Interviewer: The target is a bacterial aminoglycoside N(6')-acetyltransferase.

Target sequence: MNQTSYRFNFKPADKSQCELVHEWLKQDYISKWIHGQGLKNTLSGLEKFTQYHAPDKEHDRELTITQHWIGYDGDKPFVYLLTSNIFKNSGDEYTKYSETSGPFITLDIFICDQQYLGKGLATTIIKQFLLSHFSDISEVFIDPEQSNERAIHVYQKARFRLVGEFIAEWHSVPHYIMKLKMKDL

Starting minibinder sequence: MSEEIREELEKILYLVGNFTRKEIKEFFREHPKEAAEILKENSADGSPNGRTVARLFLEVVGE

In silico complex, binder last:
Amino acid sequence: MNQTSYRFNFKPADKSQCELVHEWLKQDYISKWIHGQGLKNTLSGLEKFTQYHAPDKEHDRELTITQHWIGYDGDKPFVYLLTSNIFKNSGDEYTKYSETSGPFITLDIFICDQQYLGKGLATTIIKQFLLSHFSDISEVFIDPEQSNERAIHVYQKARFRLVGEFIAEWHSVPHYIMKLKMKDL
Amino acid sequence: MSEEIREELEKILYLVGNFTRKEIKEFFREHPKEAAEILKENSADGSPNGRTVARLFLEVVGE
């Protein structure tokens, strides 16, 4: 019996990949959801400040740590991910939806190679990524724009559940806040 | 604002987890108008880093 399965590999993004990521994010099906200042900030972070590292004991562990990731199928890069570690004591608005005392992460995911679209792979990508790099985290949040019906459907299939909404003060587009319990993977 | 101050504010915004709360707040106390400008320009409350930096700035303003 043959079992078709994907085995993806995820690595921290490197600043040499900034041009690749920029070209990826220009694609029409992505650029409607990440553009303007958000896009500029993302690319600037990758280009100028790519050497993120976990804070040592001298740093305040209550502050956000954001990391950039590239996912691969064999040697082929195809997905771009952002994670932010948020600590319960940070005062971040999402902490009110957390049911644990430990840190949680937020996730953004962009399937950047069109041949990987329409195959139901988002749930596989999310599961493999989280289990590979965040197995010690209990909760994951994702916050799609409310109008992004396709993404919301995909996240629900990946076991994310709606827990709240927000409208950013300086960025007045409504979002859902959706939560995944890692035990449900 | 000076280019040096802008660069440090952008570094704070993009790499907030590499700083201490004390370091960030001290810089904001020294450069409050520039910090306010950067937070507005970057729509800072739209991202986890931006929300963290904005919260720290509001703490300084409330002193």
């Amino acid at each position: 019996m043959n079992q078709t399965s994907y085995r993806f590999n995820f690595k921290p993004a490197d600043k040499s990949q900034c041009e690749l990521v920029h070209e990826w994010l220009k694609q029409d099906y992505i650029s409607k959801w990440i553009h303007g200042q958000g896009l500029k900030n993302t690319l600037s972070g990758l280009e100028k400040f790519t050497q993120y590292h976990a804070p040592d004991k001298e740093h305040d562990r209550e502050l956000t740590i954001t990391q950039h990731w590239i996912g691969y199928d064999g040697d082929k890069p195809f997905v771009y991910l952002l994670t932010s570690n948020i600590f319960k004591n940070s005062g971040d608005e999402y902490t009110k939806y957390s049911e644990t005392s430990g840190p949680f992460i937020t996730l953004d995911i962009f399937i950047c190679d069109q041949q990987y679209l329409g195959k139901g792979l988002a749930t596989t990508i999310i599961k493999q990524f989280l289990l590979s790099h965040f197995s010690d985290i209990s909760e994951v949040f994702i916050d799609p724009e409310q109008s992004n019906e396709r993404a919301i459907h995909v996240y629900q299939k990946a076991r994310f559940r709606l827990v709240g909404e927000f409208i950013a003060e300086w960025h007045s587009v409504p979002h859902y806040i959706m939560k995944l319990k890692m035990k449900d993977l | 604002m000076s280019e040096e101050i802008r660069e440090e504010l952008e570094k704070i915004l993009y790499l907030v987890g590499n700083f201490t709360r004390k370091e960030i707040k001290e810089f904001f106390r020294e450069h409050p108008k520039e910090a306010a400008e950067i937070l507005k320009e970057n729509s800072a409350d739209g991202s986890p880093n931006g929300r963290t930096v904005a919260r720290l700035f509001l703490e300084v303003v409330g002193e």

Designer: All structures and binding effects here are computed rather than measured, so however plausible, they remain predictions.

Interviewer: What does the binder mutation L56->G do?

Designer: L56, in the binder's fourth helix, only grazes target L63. Even so, the predicted effect is strongly negative, and no reliable binding pose emerges. That small contact hardly explains it. Glycine may destabilize the helix or leave a cavity in the binder.

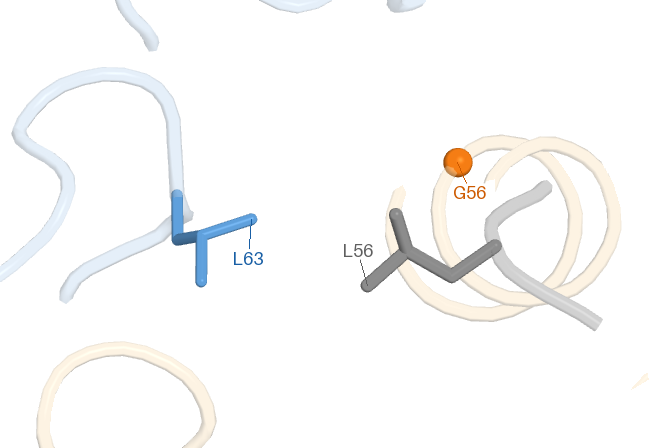
L56->G near target L63, with the old side chain gray, the new residue orange and the target blue. Here and below, any dashes link polar atoms that lie close in one sampled model; only those that persist from model to model count as bonds in the text.

Interviewer: And A44->G, in a binder loop?

Designer: A44 rests against target W170. The predicted effect is neutral, so the parent sequence stays. G44 makes a backbone hydrogen bond to W170, and binder D45 now packs against target N41, which may offset the lost methyl group.

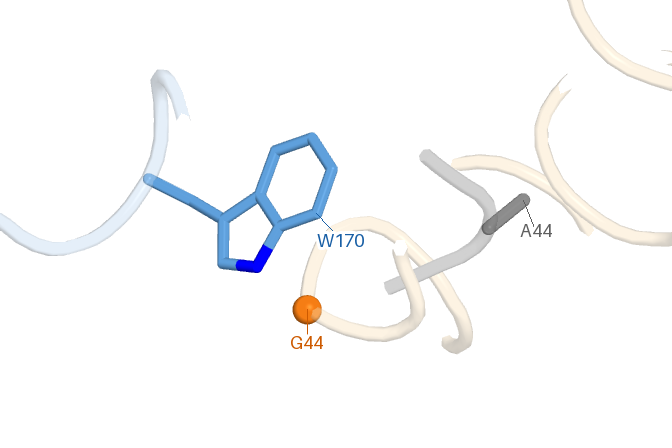
A44->G beside target W170.

Interviewer: What about V16->Q?

Designer: V16 sits in the loop after the first helix, against target L63 and T64. Glutamine has a negative predicted effect and leaves the pose uncertain. A compact, nonpolar side chain probably fits there better than a long, polar one.

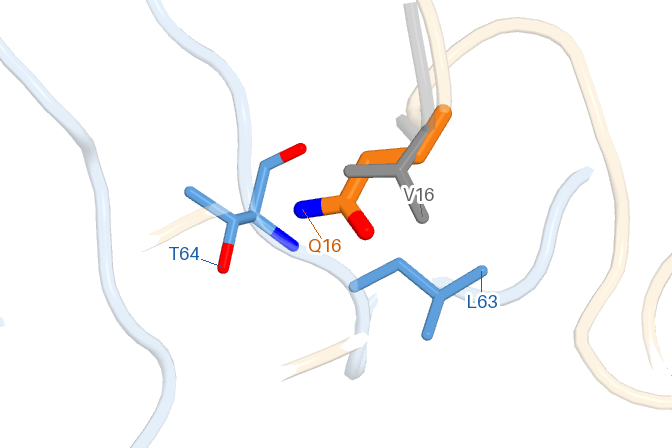
V16->Q with target L63 and T64.

Interviewer: Suppose L15->I, R55->L and L56->V come together.

Designer: Loop residue L15 packs against target F49 and Y52. In the fourth helix, R55 hydrogen-bonds to the backbone of target S90 and G91, and L56 brushes target L63. The predicted effect is strongly negative, with no dependable pose. Leucine cannot make arginine's side-chain hydrogen bonds, though either of the other mutations could also contribute.

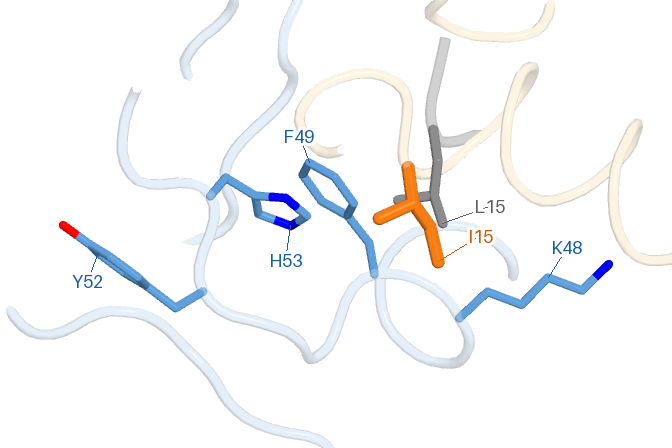
L15->I near target K48, F49, Y52 and H53.

Interviewer: How does K11->L fare?

Designer: K11, in the first helix, has no lasting contact with the target. Here the predicted effect is strongly positive, and this design becomes the parent sequence. L11 packs against target K48 and Y52. Binder E7 gains a salt bridge to K48 and binder Y14 a hydrogen bond to target N41, while binder L15 loses touch with target F49. Leucine probably covers the aromatic ring and the nonpolar stem of K48, and it removes a positive charge near that lysine.

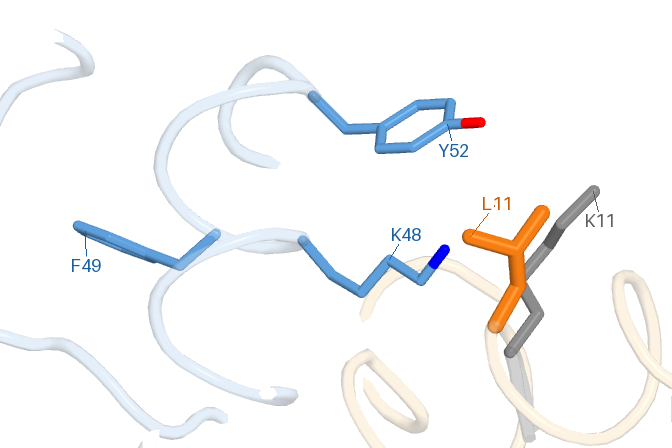
K11->L with target K48, F49 and Y52.

Interviewer: From that parent sequence, what follows from L15->E, N42->S and D45->N?

Designer: L15 now lies against target K48 and Y52. N42, in the third helix, lightly touches target Q37 and N41, and loop residue D45 hydrogen-bonds to N41. Together they have a large negative predicted effect, and the pose becomes unreliable. Putting a charge into a nonpolar contact is a plausible cause, but the two polar substitutions may matter too.

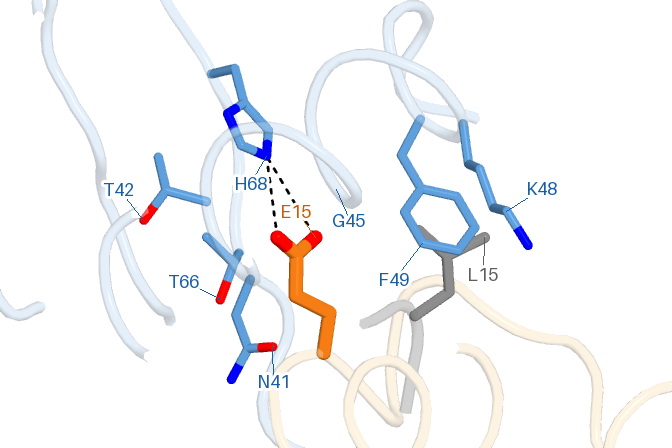
L15->E near target G45, K48 and F49.

Interviewer: Take V16->F, F19->E and T20->I.

Designer: All three lie in one binder loop, where V16 packs against target T64, and F19 and T20 skim target L63. The predicted effect is strongly negative, without a trustworthy pose. Phenylalanine may crowd position 16, or glutamate may disrupt packing that shapes the loop. This design cannot separate the causes.

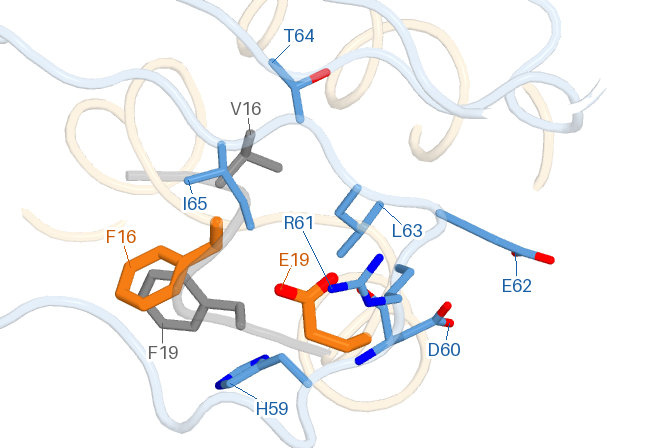
F19->E and V16->F beside the target stretch from H59 to I65.

Interviewer: What happens with Y14->Q?

Designer: Y14, in the first helix, hydrogen-bonds to target N41 and lies across N41, S44, G45 and K48. The predicted effect is negative. Q14 keeps only G45 and K48. Binder N42 gains packing on N41, but binder E7 loses its salt bridge and binder G17 its backbone hydrogen bond to target H59. The broad ring seems to cover this target helix in a way glutamine cannot.

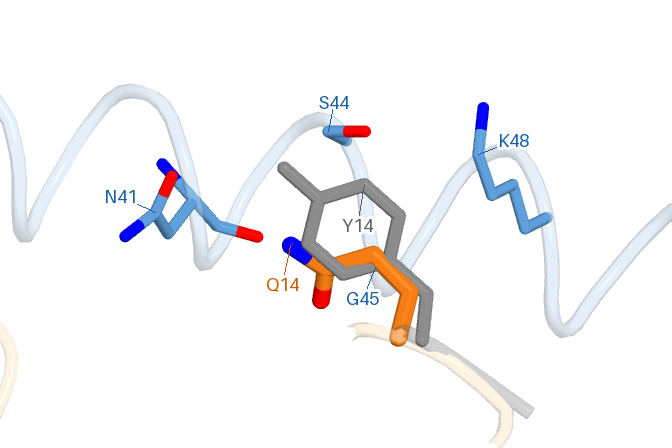
Y14->Q against target N41, S44, G45 and K48.

Interviewer: And Y14->N with G17->H and N18->M?

Designer: Y14 has the contacts just described. In the following loop, G17 hydrogen-bonds through its backbone to target H59 and the backbone of T64, and N18 grazes target Y52 and H59. This combination has a negative predicted effect, and the binder sits differently. N14 hydrogen-bonds to target Q37 and touches N41, H17 packs against target F49 and I65, and M18 finds no stable partner. The new contacts apparently do not replace the ring and the backbone bonds.

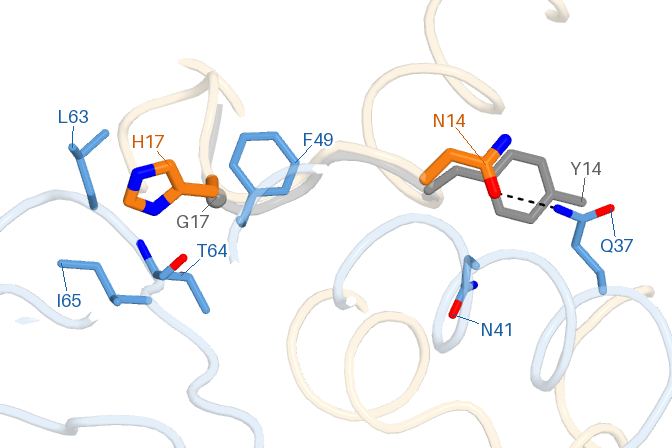
G17->H and Y14->N with target Q37, N41, F49, T64 and I65.

Interviewer: What about L11->E, A44->I and R51->M?

Designer: L11 packs against target K48 and Y52, A44 against target W170, and R51, in the fourth helix, forms a salt bridge with target D92. The predicted effect is heavily negative, and no convincing pose remains. The design gives up both a nonpolar contact and a charge pair while adding bulk beside W170, so any of the three could be responsible.

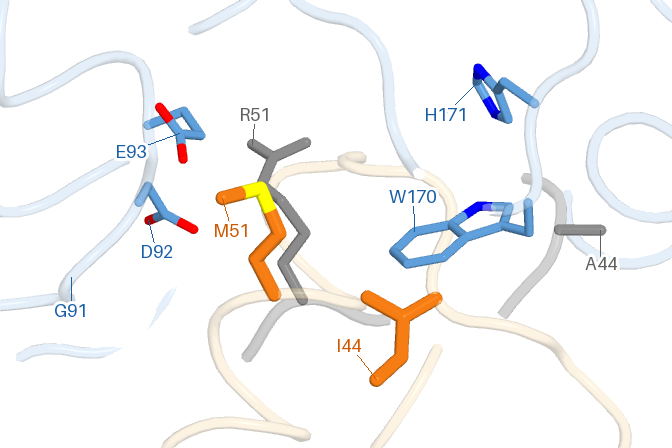
R51->M and A44->I near target D92, E93, W170 and H171.

Interviewer: How does R55->H do alone?

Designer: R55 hydrogen-bonds to the backbone of target S90 and rests on S90 and G91. Histidine brings a strongly negative predicted effect, with no reliable pose. It is shorter and mostly uncharged, so it probably cannot reach and hold that target loop. The earlier design with leucine here is consistent with this.

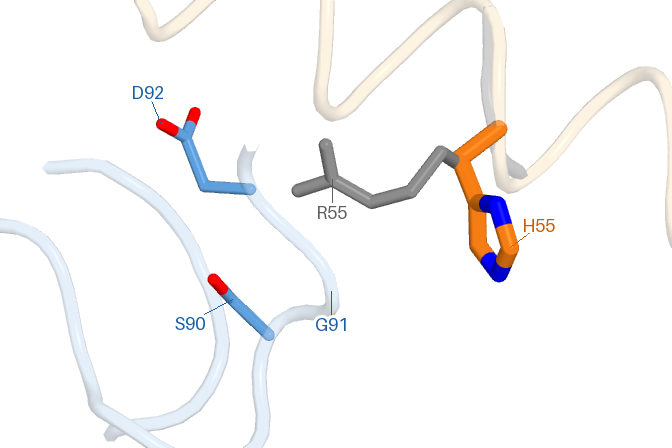
R55->H near target S90, G91 and D92.

Interviewer: Consider L15->K, A44->G and N49->Y.

Designer: L15 contacts target K48 and Y52, A44 contacts target W170, and N49, in the fourth helix, hydrogen-bonds to target T66. The predicted effect is strongly negative, and the pose is unresolved. A44->G alone was neutral in the starting sequence, so suspicion falls on the others: a positive charge near target K48, and a bulky ring replacing a small hydrogen-bonding group.

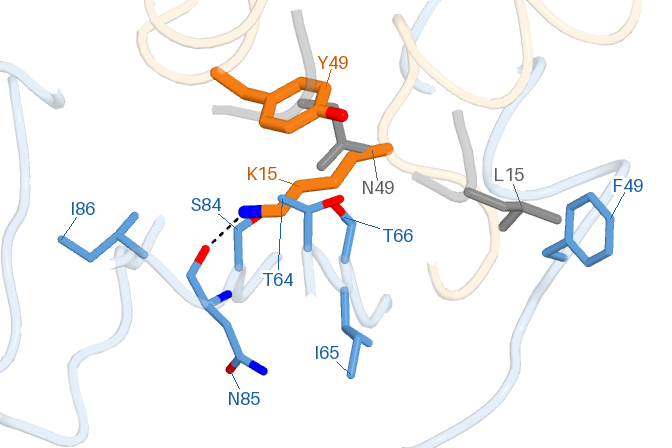
L15->K and N49->Y near target F49, T66, S84 and I86.

Interviewer: What do E8->K, N18->Y and A44->G do together?

Designer: E8, in the first helix, has no persistent target contact. N18 just reaches target Y52 and H59, and A44 rests on target W170. The predicted effect is positive, and all three mutations enter the parent sequence. Y18 packs along target Y52, H53, A54 and P55. K8 still has no steady partner, and G44 only skims target A168 through H171. Binder R21, P48 and R51 gain packing on target L63, T106 and Y94 respectively, while binder E7 loses its salt bridge. The added aromatic surface is the likeliest explanation, though no design isolates it.

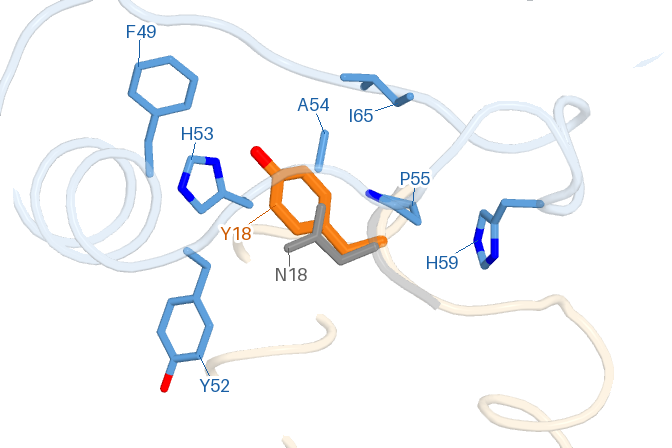
N18->Y alongside target Y52, H53, A54 and P55.

Interviewer: On that background, what does G17->W do?

Designer: G17 makes a backbone-to-backbone hydrogen bond with target T64. For tryptophan, the predicted effect is strongly negative. W17 packs against target P55, T64 and I65 and hydrogen-bonds to the backbone of T66, but the backbone pairing with T64 is gone. Binder Y18 also loses target H53 and A54, and binder R21 loses target L63. As with histidine earlier, a large side chain seems to disturb a close fit that glycine allows.

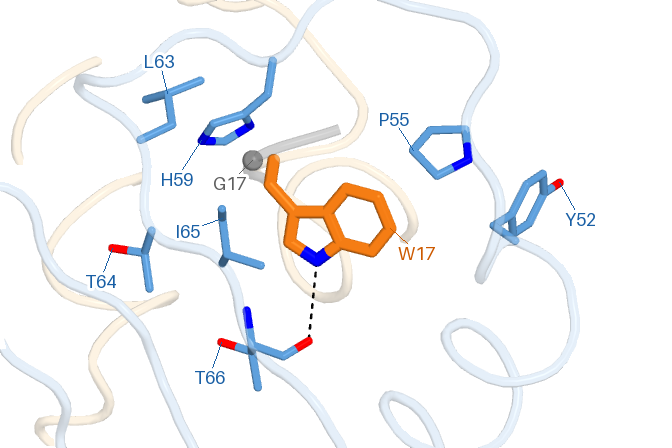
G17->W among target P55, T64, I65 and T66.

Interviewer: And L11->M?

Designer: L11 packs against target K48 and Y52. The predicted effect is essentially neutral, and leucine stays. M11 keeps only the Y52 contact, while binder E7 regains its salt bridge to K48. Those changes may balance, suggesting that either nonpolar side chain can serve here.

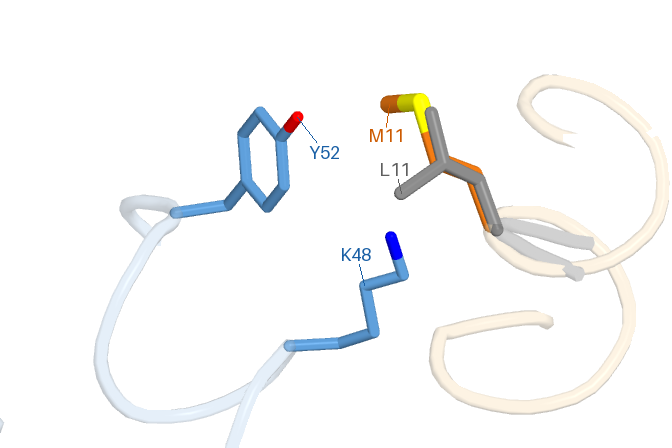
L11->M with target K48 and Y52.

Interviewer: What about P48->Y?

Designer: P48, early in the fourth helix, nestles against target S84, I86 and T106. A large negative effect is predicted, with no credible pose. Tyrosine is probably too big for this spot, and proline's rigidity may also help start the helix.

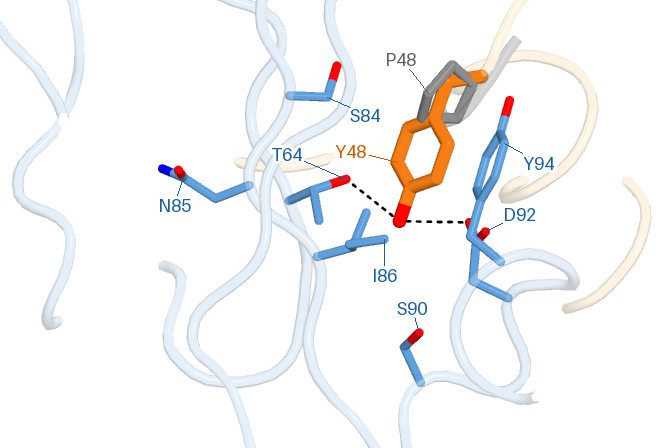
P48->Y near target S84, I86 and Y94.

Interviewer: Suppose it is P48->L, with N42->H and T52->N.

Designer: Besides P48's packing, this involves N42's hydrogen bonds to target Q37 and N41, and the one from T52, in the fourth helix, to target T64. Again the predicted effect is strongly negative and the pose uncertain. Leucine may crowd the proline site, and the other replacements may misplace their hydrogen-bonding groups. Their shares cannot be told apart.

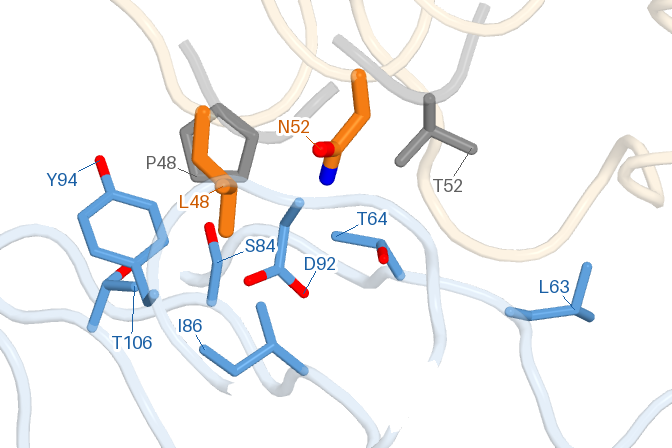
P48->L and T52->N near target T64, S84, I86 and T106.

Interviewer: How about F19->E, I24->V and E41->K?

Designer: F19 in the loop and I24 in the second helix brush target L63, and E41 in the third helix brushes target Q37. The predicted effect is strongly negative, and no stable pose is found. Such light contacts do not explain that. Both designs containing F19->E fare badly, hinting that phenylalanine supports the binder's fold, but both carry other mutations.

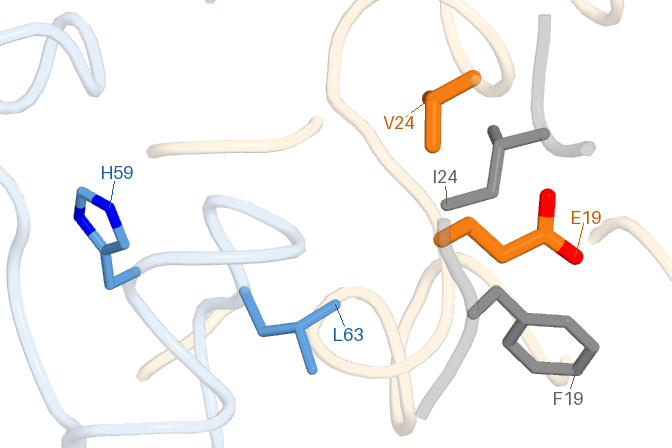
F19->E and I24->V near target H59 and L63.

Interviewer: Which design comes out best overall?

Designer: The one carrying E8->K, K11->L, N18->Y and A44->G. Relative to the start, the predicted effect is strongly positive, and the interface is modelled with confidence.

Final sequence: MSEEIREKLELILYLVGYFTRKEIKEFFREHPKEAAEILKENSGDGSPNGRTVARLFLEVVGE

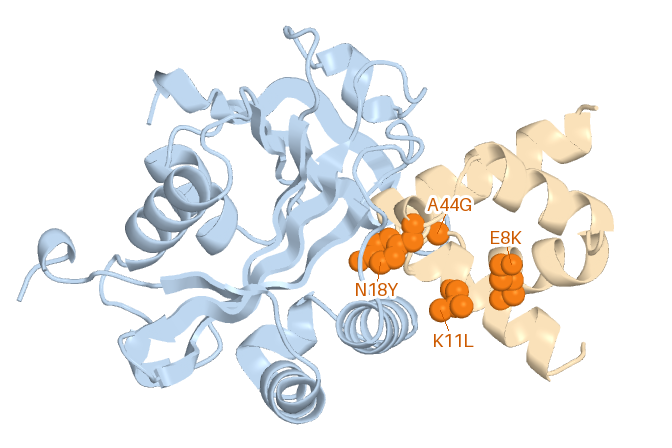
The final complex, with the target pale blue, the binder pale orange and the side chains that differ from the start as orange spheres.

Interviewer: What does this target want from a binder?

Designer: The predictions favor nonpolar and aromatic cover over the target surface from N41 to P55. That means leucine or methionine at binder position 11 and tyrosine at 14, probably with leucine at 15 and tyrosine at 18. They also favor a compact valine at 16 and glycine at 17, whose backbone pairs with target T64.

In the binder's fourth helix, they favor proline at 48 against target S84, I86 and T106, arginine at 55 reaching the backbone of target S90, and leucine at 56. Position 44 accepts alanine or glycine.

The modelled interface also has salt bridges from binder R21 to target E62 and from binder R51 to target D92 and E93. Hydrogen bonds link binder N42 and D45 to target N41, binder N49 to target T66, and binder T52 to target T64. None of these binder residues is mutated alone, so their individual importance is less certain.

The predictions argue against bulk at 17 or 48, smaller side chains at 14, 55 or 56 and, more tentatively, charges at 15 or 19. They also suggest caution with residues that hardly touch the target, since these may hold the binder in shape.